Engineer: The target is the glycosyltransferase subfamily 4-like N-terminal domain-containing protein from Guyparkeria sp. SCN-R1.

Target sequence: MGCAVLTVLLLVKKFSFVPSGAWLFDDMVLSLIDKGHRVSVAFLDLSGEHSRSVERVTDKLTVFTYPVTARSMPLKVLQVVLGNIWLLLKIRTFEIKRYDLLLTSSVASLFLPFLYLSKALIKVRVRFLLLWDFFPIHHMEIGKVKKGLASRMLYGVEAHSVKSFDGVGLMSPKNIEFLGIRI

Starting binder: MISFEALLDRLPGPLKRVLLEFFEENGFLSSASLERVMERHGLSDEERRQIYRAIAEVFVDSALDLVEEADN

Computed backbone of the complex, before any changes:
Amino acid sequence: MGCAVLTVLLLVKKFSFVPSGAWLFDDMVLSLIDKGHRVSVAFLDLSGEHSRSVERVTDKLTVFTYPVTARSMPLKVLQVVLGNIWLLLKIRTFEIKRYDLLLTSSVASLFLPFLYLSKALIKVRVRFLLLWDFFPIHHMEIGKVKKGLASRMLYGVEAHSVKSFDGVGLMSPKNIEFLGIRI
Amino acid sequence: MISFEALLDRLPGPLKRVLLEFFEENGFLSSASLERVMERHGLSDEERRQIYRAIAEVFVDSALDLVEEADN
């Protein structure tokens, strides 16, 4: 059994072990830990309800939290960029310097500064994108994107972020066809 | 590559039917559509957690398989 212990980095906008708030990422972290792996979570808290922190929840789980508390869109964008930088720098100065796997979901565009800067600042062997909710993003975000040039830039950034990954996970044949057309 | 069949294989028959209805109704997997179907079927918190856990396991297995392939 060649079960090497892997180090895994998750980039998430939601993270909770509370049952009423449980999400796919919470279950993915638990699954990885149950398999004997070490997990770091980069939590960009869009709710703003958590404190900025670095917390060793267990010997196998460390959570880096940066809250986005701004109420205006320009300030939110600034905080997201600053949060990316803060999370990356904290992760870089942590004891784990090399990750076997980086995981994120359809929110990869929120982590674009992190993803680009990480190529120079931390070693990541495999980058994997989980396309969980991309179809609602396409439909609902078109209504939001029509508000101006900033919206068009965000769409371009989102589409570009997918290309930075080594693999993409999809759950249905129609999702595979949709992604194949776009990429 | 994630397999829809692998997801169904992790679930008991009643929950498989919920996911099959969801797939036929929507064509794409989304959290909002899945939650709507689960609510329509009156799934308990434990049943909903079984579905999310199965999805998480399939994603984790797919990601770990990619890491293993990169080593070879």

Analyst: Every structure and binding outcome here is computed, not measured.

Engineer: Binder F23, in helix 2, rests against target P173, and S62, in helix 4, grazes target F128. What's the outcome of F23W with S62E?

Analyst: No meaningful shift in predicted binding, so the parent sequence stays. W23 spreads across target M171, S172 and P173, and E62 leans on target F128, but binder F59 loses target W132, possibly offsetting those gains.

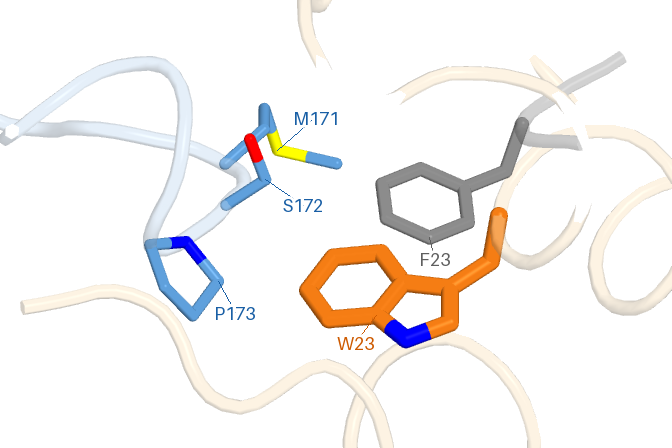
F23W near target M171, S172 and P173, with the old side chain gray, the new one orange and target residues blue. The close-ups each come from a single predicted structure, whose polar contacts are dashed; the description keeps to bonds found in a majority of the models.

Engineer: N-terminal I2 touches target G169, L170 and M171; I55, in helix 4, touches target L24, W132 and M171. I2M with I55W: keep or toss?

Analyst: Keep; predicted binding improves, making this the parent sequence. M2 retains only target G169, W55 lies against target W132 and M171, and binder F4 gains target L170, M171 and S172. The broad indole may fill this hydrophobic patch better, though the round doesn't separate the replacements.

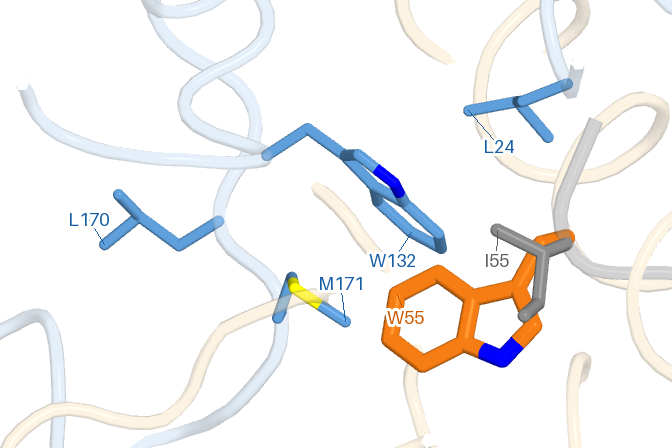
I55W with target L24, W132, L170 and M171.

Engineer: In helix 4, V60 contacts target M28, L32 and K35, and L66 contacts target V126, F128 and D166. Would ordering V60A with L66A give me a better binder?

Analyst: No, a worse one, by prediction. A60 reaches only target L32, A66 only target F128, and the binder shifts. Alanine probably leaves these surfaces undercovered.

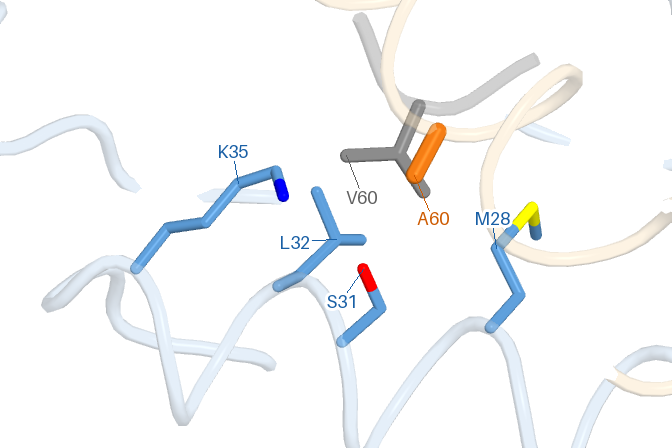
V60A with target M28, S31, L32 and K35.

Engineer: E24, in helix 2, makes a backbone hydrogen bond with target K174. L64, in helix 4, meets target L32 and K35. What comes of E24M with L64P?

Analyst: A large predicted reduction, with no reliable placement of the binder. Proline lacks the amide hydrogen a helix needs, making it the likelier culprit, though neither replacement appears alone.

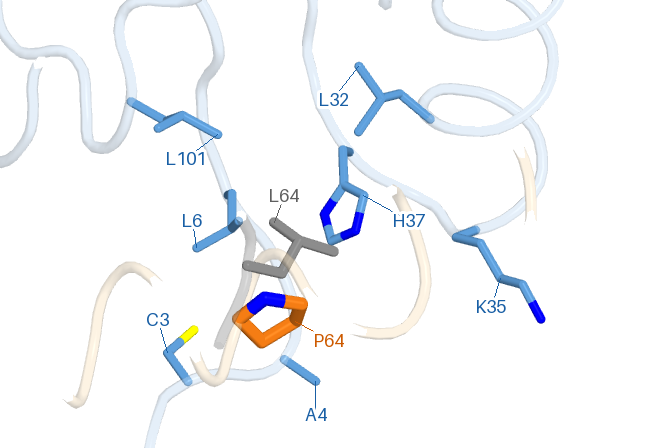
L64P with target L6, L32, K35, H37 and L101.

Engineer: A56, in helix 4, sits against target D27 and M28; L66 covers target V126, F128 and D166. Keep or toss A56G with L66T?

Analyst: Toss; modelled binding worsens. G56 only skims target L24 and M28, T66 misses target D166, and binder S31 loses its backbone bond to target W132. Glycine may both remove packing and loosen the helix.

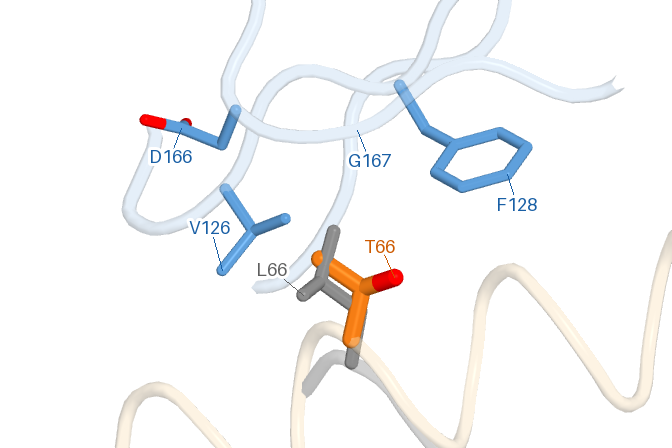
L66T with target V126, F128, D166 and G167.

Engineer: Loop residue E25 bonds through backbone to target K174, and R49, in helix 4, touches target P19 and S20. Would E25K with R49L be an upgrade?

Analyst: No, binding is expected to weaken. K25 merely brushes target K174, and L49 target S20. Lysine beside lysine may repel, and leucine lacks arginine's reach.

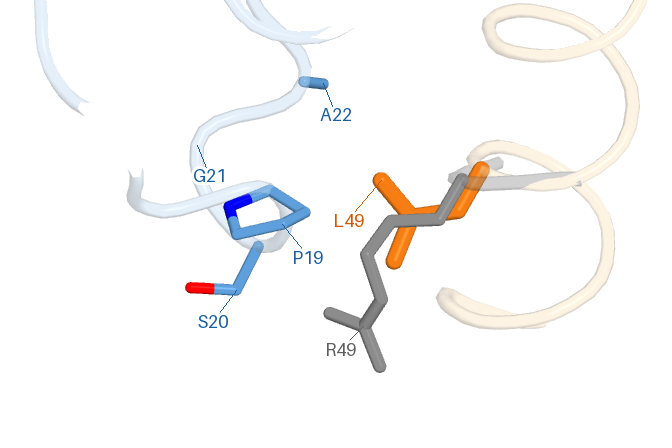
R49L with target P19, S20, G21 and A22.

Engineer: S30, in the loop before helix 3, lightly touches target W132, D133, H138 and M171. What does S30N do?

Analyst: It reduces predicted binding. N30 finds no lasting partner, and binder F4 loses target L170, M171 and S172. In this parent sequence, asparagine seems to disturb packing without adding a bond.

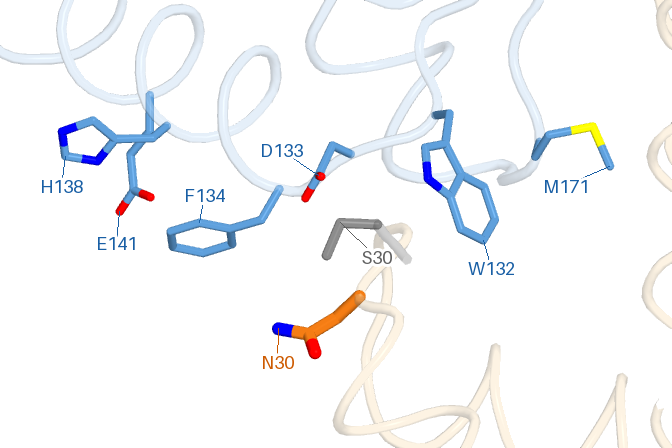
S30N with target W132, D133, F134, H138 and M171.

Engineer: With S30 near target D133 and L64 against target L32 and K35, is S30D with L64M a keep or a toss?

Analyst: Toss; computed binding worsens sharply. D30 puts negative charge beside target D133, M64 moves to target L6 and H37, and the binder repositions. Repulsion is plausible, but either replacement could contribute.

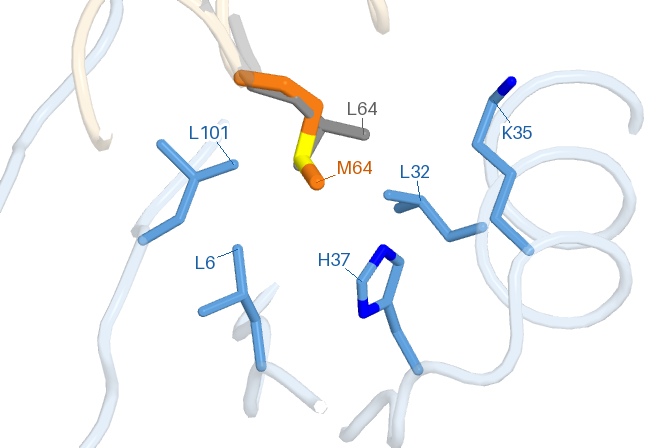
L64M with target L6, L32, K35, H37 and L101.

Engineer: F59, in helix 4, nestles among target L24, M28, L130 and W132, while L66 spans target V126, F128 and D166. Should I order F59L with L66V?

Analyst: No, the prediction is a worse binder. L59 loses target W132, V66 keeps only target F128, and binder F4 loses its patch around target M171. Lost aromatic packing at 59 may contribute.

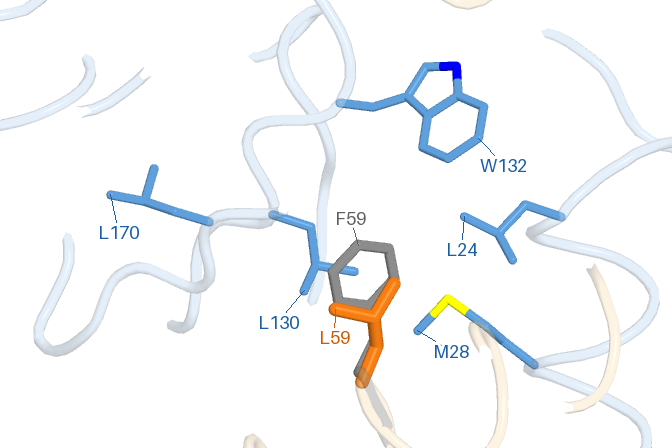
F59L with target L24, M28, L130, W132 and L170.

Engineer: M2 touches target G169, and V67, in helix 4, touches target L101 and V126. What's the effect of M2S with V67N?

Analyst: A predicted reduction. S2 has no stable contact. N67 hydrogen-bonds to target R125 and keeps V126 but loses L101. The polar gains apparently don't repay the lost hydrophobic contact.

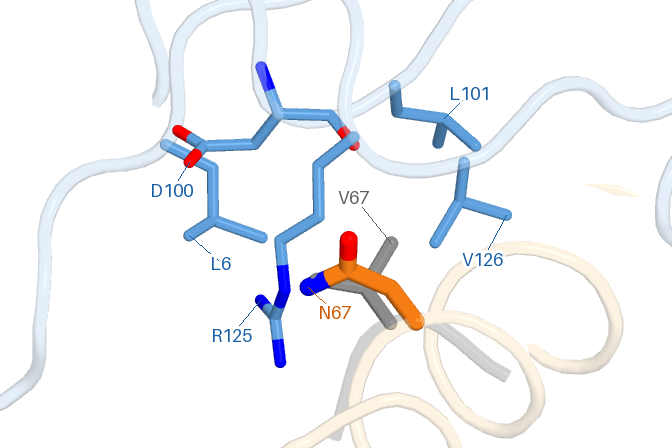
V67N with target L6, D100, L101, R125 and V126.

Engineer: R53, in helix 4, lies against target D27. R53Y: keep or toss?

Analyst: Toss; predicted binding falls. Y53 touches target D27 and L30, but binder S31 loses its backbone bond to target W132. Removing positive charge beside an aspartate may also hurt.

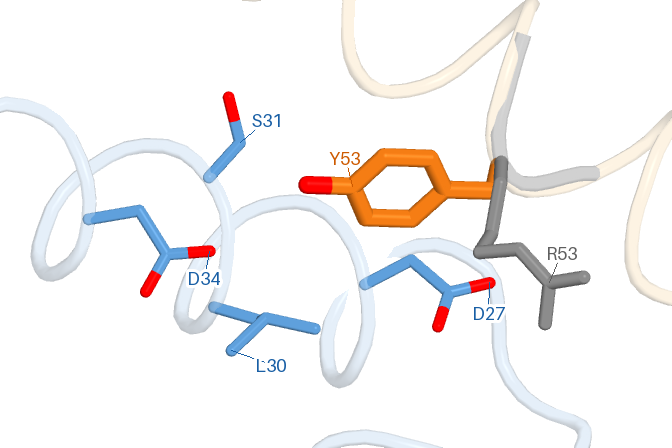
R53Y with target D27, L30, S31 and D34.

Engineer: Binder S31, in helix 3, touches target W132, bonds to it backbone to backbone, and hydrogen-bonds to target D133. L66 still covers target V126, F128 and D166. Would S31G with L66T give a better binder?

Analyst: Yes, a better one by prediction, and it becomes the parent sequence. G31 keeps just the backbone bond, while T66 holds all three of leucine's partners. Glycine may let that bond settle comfortably. L66T also appeared in a losing pair, so credit is uncertain.

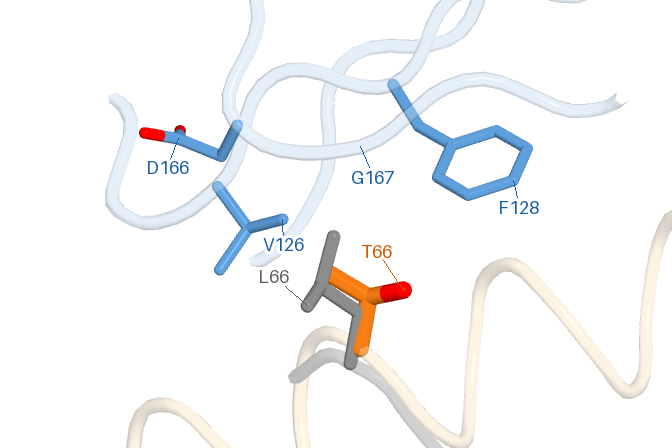
L66T with target V126, F128, D166 and G167.

Engineer: Loop residue F28 sits among target L131, F134, I137, N175, F178 and L179, with a backbone bond to target E141. W55 contacts target W132 and M171. What follows from F28Y with W55L?

Analyst: A reduction in modelled binding. The binder shifts, Y28 only grazes target M171 and S172, and L55 hardly reaches target L24 and W132. The hydroxyl may fit poorly in phenylalanine's largely nonpolar pocket.

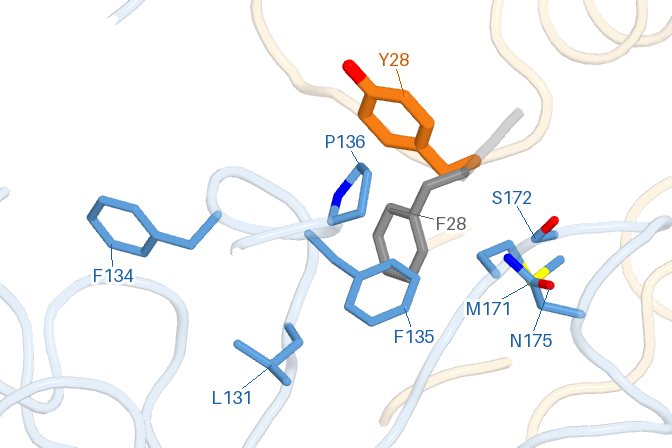
F28Y with target L131, F134, P136, M171, S172 and N175.

Engineer: And W55L alone, replacing the ring against target W132 and M171: keep or toss?

Analyst: Toss; predicted binding worsens. L55 keeps only target W132, and binder F4 loses target M171, S172 and P173. This isolates tryptophan's value, suggesting its bulk also supports neighbouring contacts.

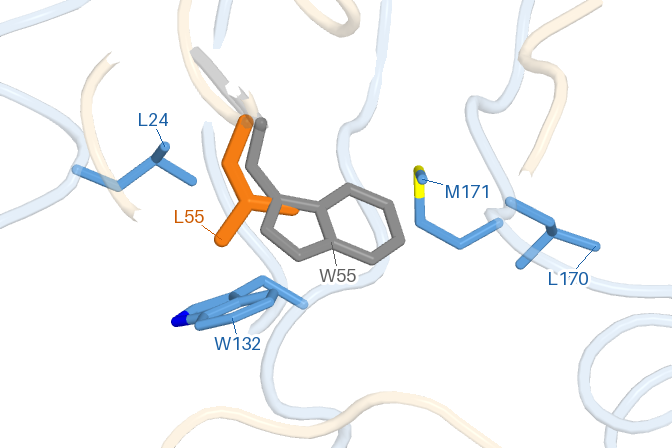
W55L with target L24, W132, L170 and M171.

Engineer: G31 has its backbone bond to target W132, and W55 its two partners. Would G31S with W55L improve the binder?

Analyst: No, it's predicted to be worse. Binder S31 bonds to target D133 and L55 touches target W132 and M171, yet binder F4 is displaced again. Since W55L loses alone, this says little about serine.

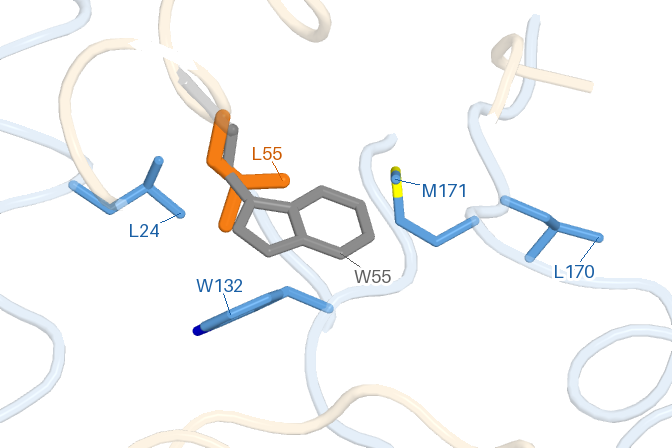
W55L, made alongside G31S, with target L24, W132, L170 and M171.

Engineer: Loop residue G27 skims target E141 and N175; F59 contacts target L24, M28, L130, W132 and G169. What's the outcome of G27A with F59Y?

Analyst: No meaningful predicted shift, so the parent sequence stands. A27 brushes target K174 and N175. Y59 keeps phenylalanine's contacts and hydrogen-bonds to the backbone of target L170. Retaining the ring probably preserves the fit.

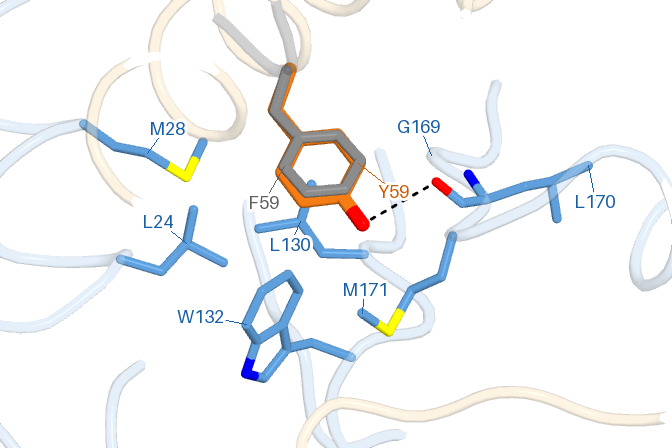
F59Y with target L24, M28, L130, W132, G169 and L170.

Engineer: S30 now only grazes target W132 and M171. S30N on this parent sequence: keep or toss?

Analyst: Keep; predicted binding improves. N30 hydrogen-bonds to the backbone of target F134. The same replacement lost before S31G and L66T were present, so the neighbouring glycine plausibly gives asparagine room to reach its partner.

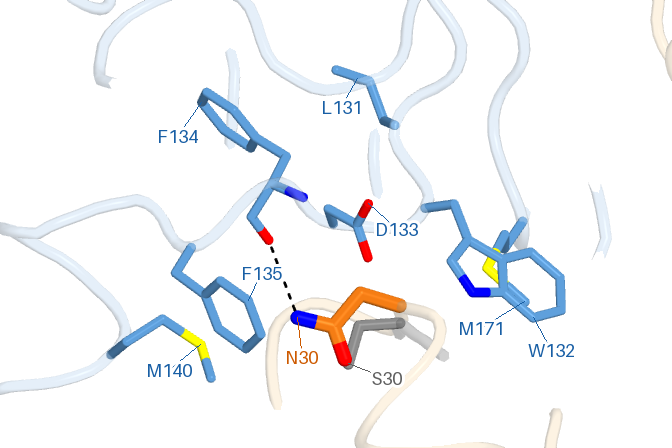
S30N with target W132, D133, F134, F135 and M171.

Engineer: Which design is best overall?

Analyst: That one, carrying I2M, S30N, S31G, I55W and L66T, with predicted binding far better than the start's.

Final binder: MMSFEALLDRLPGPLKRVLLEFFEENGFLNGASLERVMERHGLSDEERRQIYRAWAEVFVDSALDTVEEADN

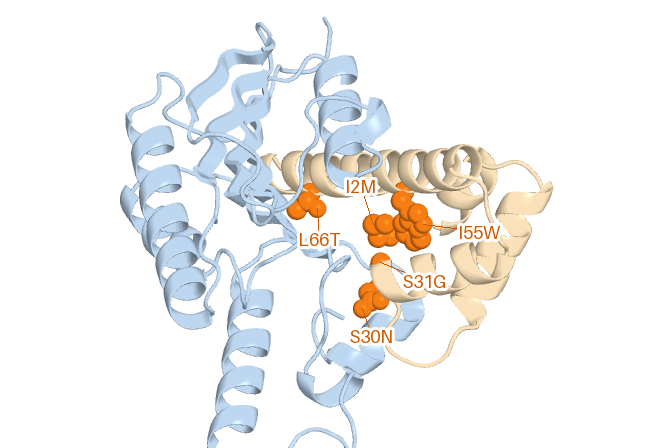
The final complex, target pale blue and binder pale orange, with side chains that differ from the start as orange spheres.

Engineer: What does this target want from a binder?

Analyst: The predictions favor broad hydrophobic coverage: tryptophan at binder 55 against target W132 and M171, an aromatic at 59 over target L24, M28 and L130, and phenylalanine at 28 near target F134 and F178. Binder F4 should stay against target M171 and S172, contacts that many losing designs give up.

Along helix 4, they favor nonpolar A56, V60, L64 and V67, with threonine acceptable at 66, and arginine at 53 beside target D27. Binder E57 and D61 pair with target K35, and D71 with target R125, though no round tests those. Binder G31 and N30 work together as a pair bonding to the backbone of target W132 and F134.

Judging mostly from paired replacements, avoid proline or glycine within helix 4, shrinking its core side chains, and placing like charges beside target D133 or K174.